Nanobody substitutions against a cyanobacterial HicB-like antitoxin domain

The site on this HicB-like antitoxin domain protein from Cyanobacteriota posed a mixed chemical problem. Along one helix, valine and leucine side chains lay among glutamates, and the neighbouring strands and loops added aromatic and polar groups. A nanobody had to cover the greasy patches while leaving the charges with either water or a partner.

The target sequence: MKLHYTIVMQWSNEDRCYLVHLPDFPTQQFHTHGDTYEEALNNAQEVLELLLQEYQEEGKPLPQPKPLEHPLKLA

The starting nanobody: EVQLVESGGGVVQPGRSLRLSCAASGFTIRRHLMSWVRQAPGKGLEWIGDIGLLGDTDYNPSLKSLVTISRDDSTNTLYLQMNSLRAEDTAIYYCAKGSLIDHSILTLWGKGTLVTVSS

Here is the predicted structure of the unmutated complex.
């Protein structure tokens, strides 16, 4: 069954790369990165597959994707 | 087939340096927080340090001036450089992989490599 998780890519001036955050997952500041949008997205998909596998191996319930139900907060 | 294999241990004289290697197979180390941990005879586990996804390192303050952790992503290998070795550094040295779910949890450990510092 394919779940639709959110992937956020954000440029970091400090790290000089795109940091990838998976906001449906509860824990980390970011989960991977990439030097280009394409690299960051490819890495995000790989890490997502690994993360789901780890949940399965540990017998933990998967986080459910949370659809965007509220407007993004604008400055 | 997912494993970590430490190497480079052995008998070494006090005051010398030693570099340990940790070869990873079945996963890509730069995707995970990677740690070095040691256990001296009759003692508990002692965290040495870790290296994060961007190559940032964090060390046990008591060891910070004596150790350096590095990683070679092209060979999928983690390293521990130890300097000015003392008899109290005699221990089994382990590398370990952090959980993607909770980075504070180490989920995969190597078998360890023994370092004996003996005059």
């Amino acid at each position: 069954m394919k779940l639709h998780y959110t992937i956020v890519m954000q440029w970091s001036n400090e790290d000089r790369c795109y940091l990838v955050h998976l906001p449906d997952f509860p824990t980390q500041q970011f989960h991977t990165h990439g030097d280009t949008y394409e690299e960051a997205l490819n890495n995000a998909q790989e890490v997502l597959e690994l993360l789901l596998q780890e949940y399965q191996e540990e017998g933990k319930p998967l986080p459910q994707p949370k659809p965007l139900e509220h407007p993004l907060k604008l400055a | 087939e997912v494993q970590l294999v430490e190497s480079g241990g052995g008998v070494v004289q006090p005051g010398r340096s030693l570099r340990l290697s940790c070869a990873a197979s079945g996963f890509t180390i730069r995707r995970h927080l990677m740690s070095w941990v040691r256990q001296a005879p009759g003692k508990g586990l002692e965290w040495i340090g870790d290296i994060g996804l961007l190559g940032d390192t964090d060390y046990n303050p008591s060891l910070k001036s004596l150790v350096t952790i590095s990683r070679d992503d092209s060979t999928n290998t983690l390293y521990l450089q130890m300097n000015s070795l003392r008899a109290e550094d005699t221990a089994i040295y382990y590398c370990a992989k952090g959980s993607l779910i909770d980075h504070s949890i180490l989920t995969l450990w190597g078998k360890g490599t023994l370092v004996t510092v003996s005059s």

All structures and binding outcomes here were computed predictions, and none was measured. Numbering is sequential along each chain and follows no antibody scheme.

At the start, the binder's CDR1 met the helix through R31, while L53 and L54 of CDR2 lay against target F30. CDR3 spanned the helix and the loop bearing target Q28. Each candidate was made from and compared with the parent sequence, meaning the best design up to that point.

The first candidate, I101T in CDR3, was a poorer predicted binder. Isoleucine had rested against target E54 and Y55, with a backbone hydrogen bond to Q28. The variant could not be placed reliably, but the smaller, polar threonine plausibly covered that surface less well.

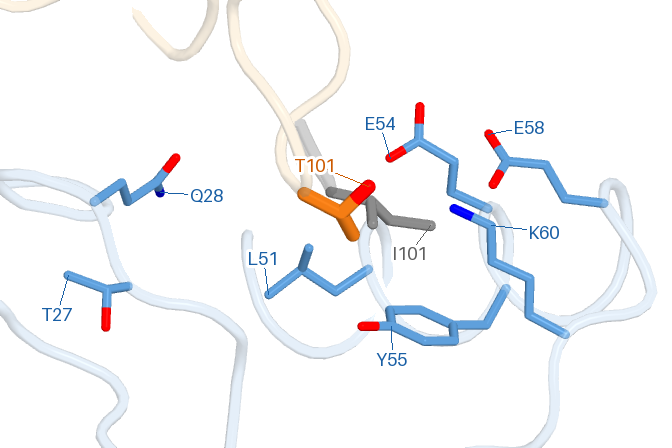
I101T, with the old side chain in gray, the new one in orange and target residues, including Q28, E54 and Y55, in blue. Only one of the repeated predictions is pictured each time, with dashes for its possible hydrogen bonds; some don't hold up in repeat predictions, and the text doesn't count them.

D102L was predicted to weaken binding. The aspartate had only grazed target Q28, and the variant had no dependable binding geometry, so the contacts did not explain the loss.

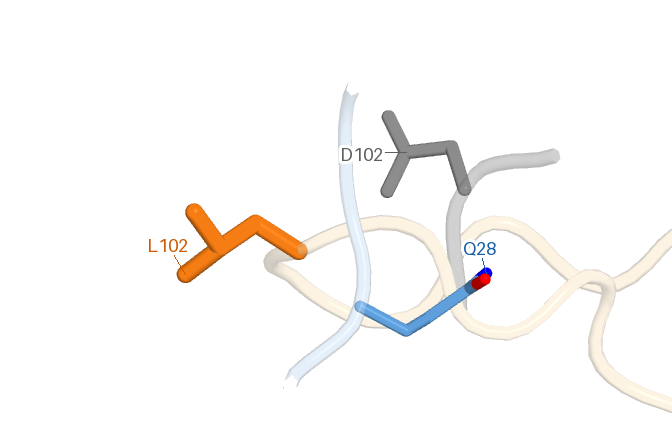
D102L laid onto the earlier design's pose, beside target Q28.

R31T left predicted binding about the same and was not kept. Arginine's hydrogen bond and packing with target N43, and its salt bridge with E46, gave way to threonine lying against V47. Binder T28 gained hydrogen bonds to target E46, and binder R30 settled against target H33, which may have compensated.

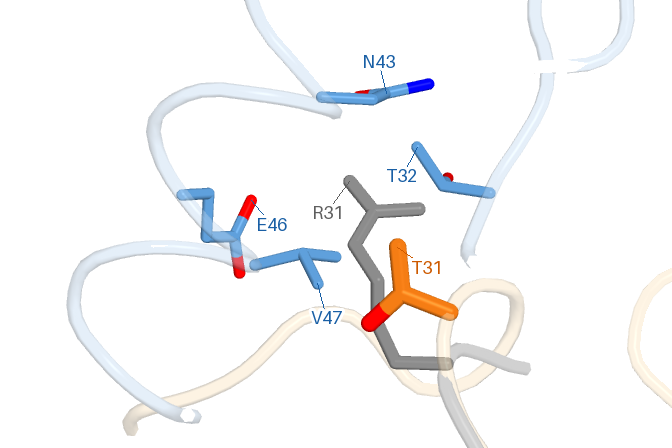
R31T near target T32, N43, E46 and V47.

Together, L54F and S99K made a poorer predicted binder, whose placement was uncertain. Binder L54 had fitted against target D15, F30 and H33, and S99 had hydrogen-bonded to target E54. Either larger side chain might have crowded its site, even though lysine could in principle pair with glutamate.

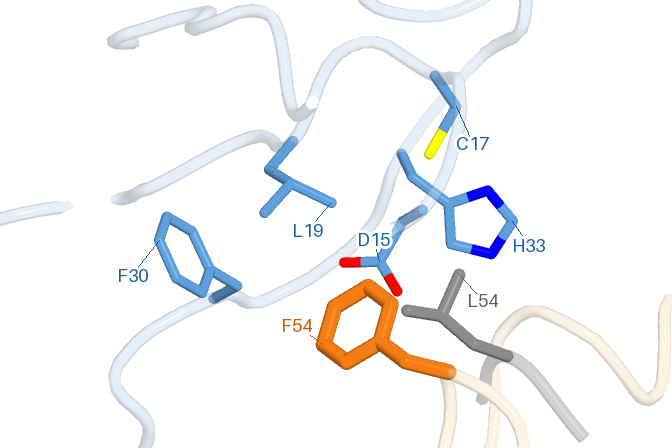
L54F among target D15, L19, F30 and H33.

H32Y in CDR1 was predicted to strengthen binding and entered the parent sequence. Histidine had made no consistent target contact, and tyrosine only brushed target L50. So light a touch hardly explained the gain, though the larger ring may have helped support the binding loops.

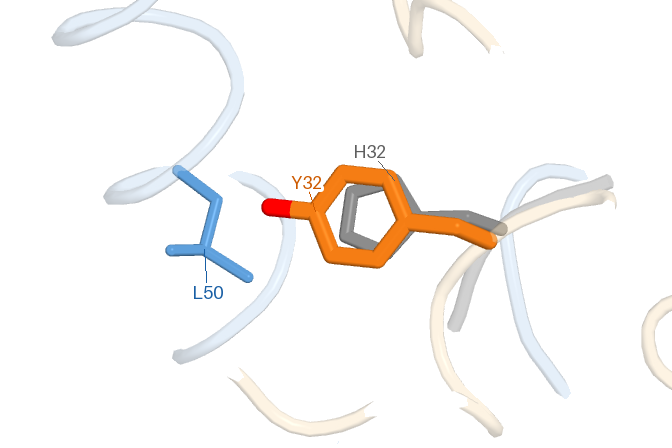
H32Y beside target L50.

With S99G, predicted binding was essentially unchanged, and serine stayed. Its hydrogen bond to target E54 dwindled to a faint contact with glycine, suggesting that this bond contributed little on balance.

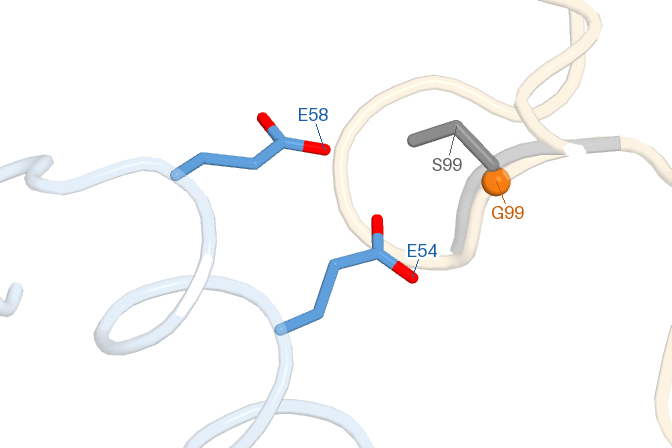
S99G near target E54 and E58.

Combining R31T with S99H gave a much poorer predicted binder that could not be positioned with confidence. The old side chains had bonded to target N43 and E46, and to E54, respectively. Since R31T had been tolerated in the earlier parent, suspicion fell on the bulk of histidine, although its effect was not isolated.

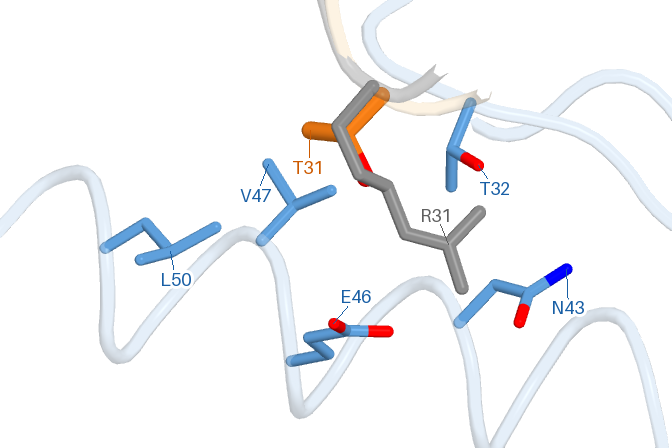
R31T with target N43, E46, V47 and L50.

Y32V was predicted to weaken binding sharply, leaving no trustworthy model of the complex. Tyrosine's marginal contact with target L50 seemed too small to account for this. A short, branched side chain perhaps could not support the loops as the ring had.

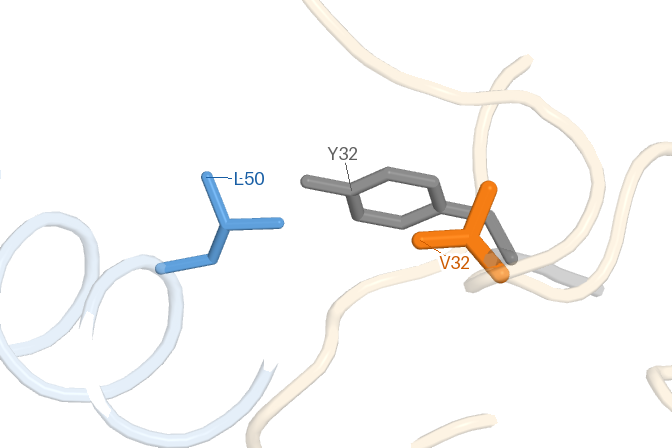
Y32V beside target L50.

R31F produced a better predicted binder and was carried forward alongside Y32. The hydrogen bond to target N43 and salt bridge to E46 disappeared, while phenylalanine lay across N43, E46, V47 and L50. Covering this partly hydrophobic helix face was probably worth more than polar bonds for which water competes.

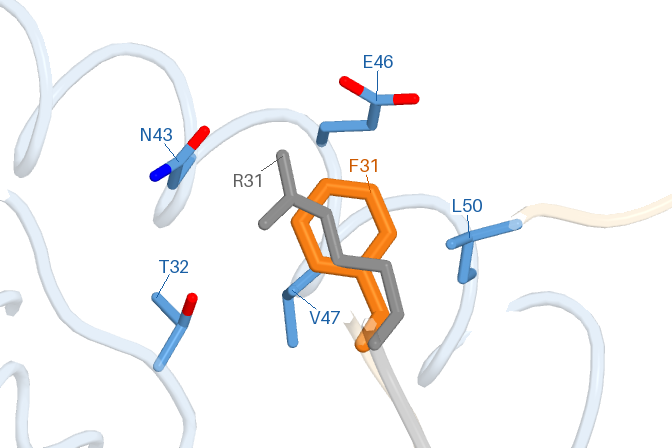
R31F with target T32, N43, E46, V47 and L50.

The candidate carrying L54I and L100Y was a far poorer predicted binder, with no reliable placement. Binder L54 had contacted target D15, L19, F30 and H33. L100 had nestled against target L50, L51 and E54, its backbone bonding to Q28 and E54. Altered branching at one site or a bulky phenol at the other could have spoiled the fit.

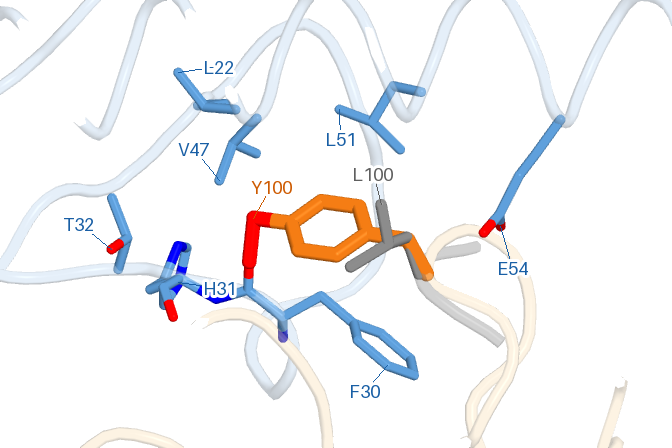
L100Y among target F30, V47, L51 and E54.

A large weakening of predicted binding followed from the next change at CDR1, Y32K.

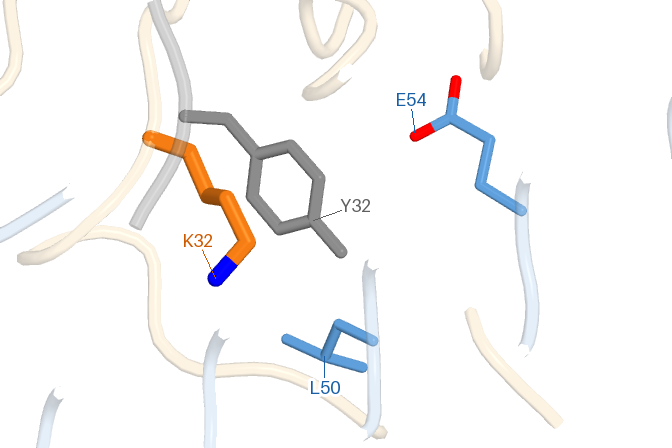
Y32K near target L50 and E54.

F31K with L54G was predicted to weaken binding greatly, and its bound arrangement was unresolved. The pair removed both the ring lying along the target helix and the leucine against target L19, F30 and H33. Lost hydrophobic packing was a likely cause, but it could not be apportioned between them.

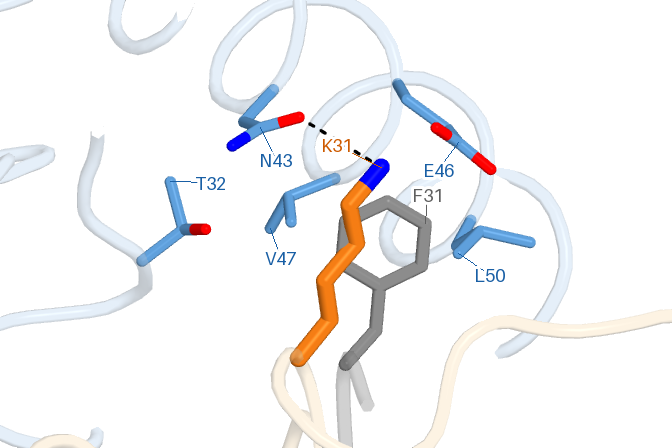
F31K with target N43, E46, V47 and L50.

R30N and L54W together yielded a much poorer predicted binder. Asparagine lost arginine's hydrogen bond to target N43. Tryptophan touched the same target residues as leucine had, yet the binder's neighbouring L53 lost its packing against target F30. The large indole may have displaced it, although R30N could also have contributed to the decline.

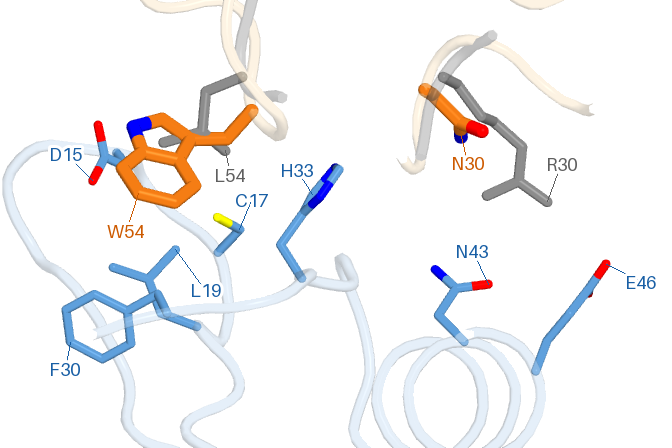
L54W and R30N with target D15, L19, F30, H33, N43 and E46.

D102N made no appreciable difference to predicted binding and was not adopted. Aspartate had no persistent contact in this parent sequence, and asparagine merely skimmed target Q28. Taken with D102L, this suggested that a small polar side chain mattered more here than charge.

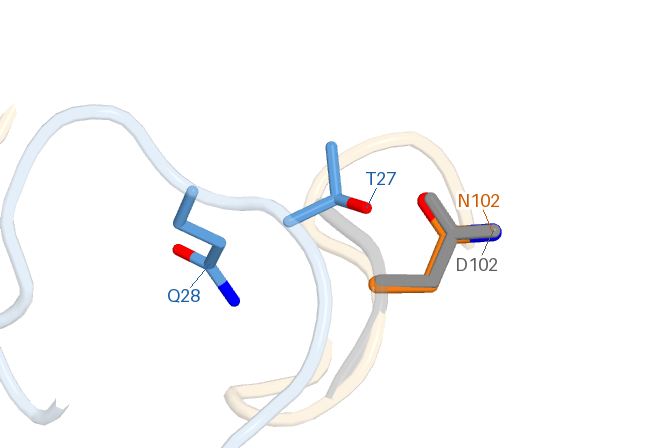
D102N near target T27 and Q28.

L53S paired with K97N was a far poorer predicted binder, lacking a credible docked position. Binder L53 had leaned on target F30 and H31, with a backbone hydrogen bond to H33, while K97 of CDR3 had formed a salt bridge with target E54. Losing either the nonpolar surface or the charge pair might have been responsible.

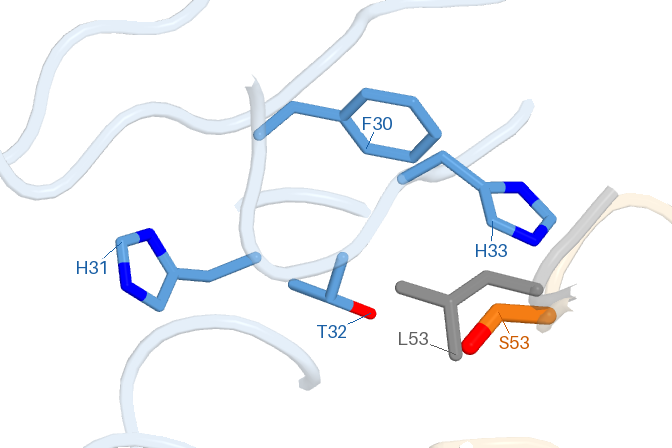
L53S laid onto the earlier design's pose, beside target F30, H31, T32 and H33.

T28P and H103P together were predicted to strengthen binding, and both joined the parent sequence. P28 lightly touched target E46, where threonine had made no steady contact. P103 kept histidine's packing against target Q28 without its hydrogen bond. Elsewhere, binder R30 gained a salt bridge to target E46, F31 reached target T32, and L100 reached target V47. Meanwhile, L54 lost contact with target L19, and I101 lost a backbone bond to target E54. Proline restricts the backbone and may have favored suitable loop shapes, but neither substitution could be credited alone.

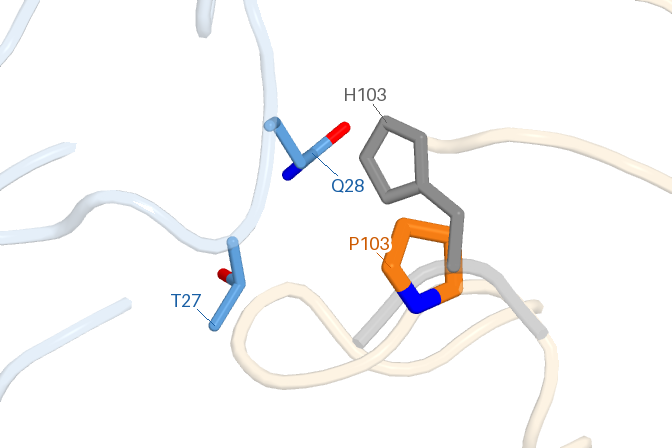
H103P beside target T27 and Q28.

I101H gave a poorer predicted binder and was set aside. Histidine kept the backbone bond to target T27 and the packing against E54 and Y55. It added a backbone bond to E54, a hydrogen bond to E58 and contact with K60, while binder P28 reached target L50. These extra contacts did not explain the decline. As with threonine, a polar group may have suited this position less well than isoleucine.

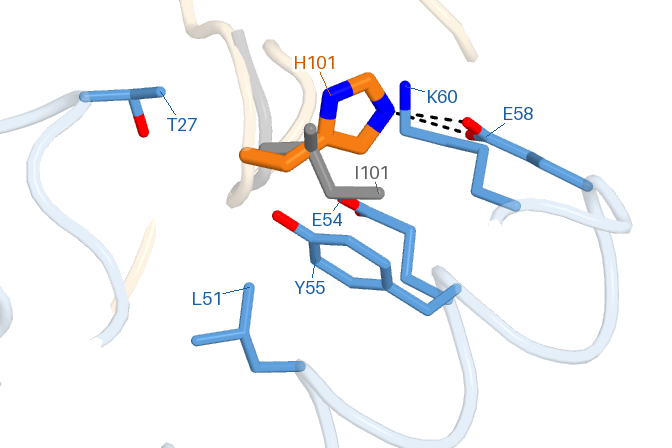
I101H among target T27, E54, Y55, E58 and K60.

The best design overall carried T28P, R31F, H32Y and H103P. It was a far better predicted binder than the start, with an interface modelled at moderate confidence.

Its sequence: EVQLVESGGGVVQPGRSLRLSCAASGFPIRFYLMSWVRQAPGKGLEWIGDIGLLGDTDYNPSLKSLVTISRDDSTNTLYLQMNSLRAEDTAIYYCAKGSLIDPSILTLWGKGTLVTVSS

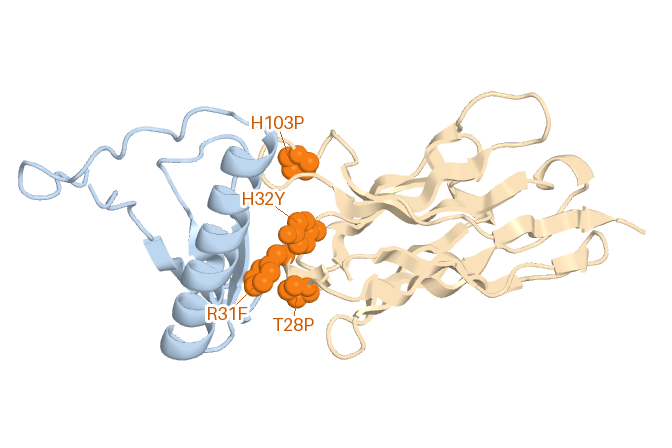
The whole final complex, with the target in pale blue, the binder in pale orange and the side chains that differ from the start as orange spheres.

The predictions favored a binder that covered the target helix with nonpolar side chains: phenylalanine at 31 over target V47 and L50, leucine at 100 against V47, L50 and L51, and isoleucine at 101 against E54 and Y55. Binder leucines 53 and 54 covered the patch around target F30, although they, like L100, were only changed in paired substitutions. Tyrosine was preferred at 32 despite merely grazing target L50 and E54. Neither valine nor lysine there gave a reliably placed complex, hinting at a structural role for the ring. Prolines at 28 and 103 were favored as a pair.

Polar contacts appeared more negotiable. Binder R30 paired with target E46 in the best design, but the bonds made by R31 and S99 were dispensable, and position 102 accepted aspartate or asparagine. The predictions argued against losing the ring at 32, putting polar residues at 101 or leucine at 102 and, less certainly, enlarging residue 99 or reshaping the interface leucines.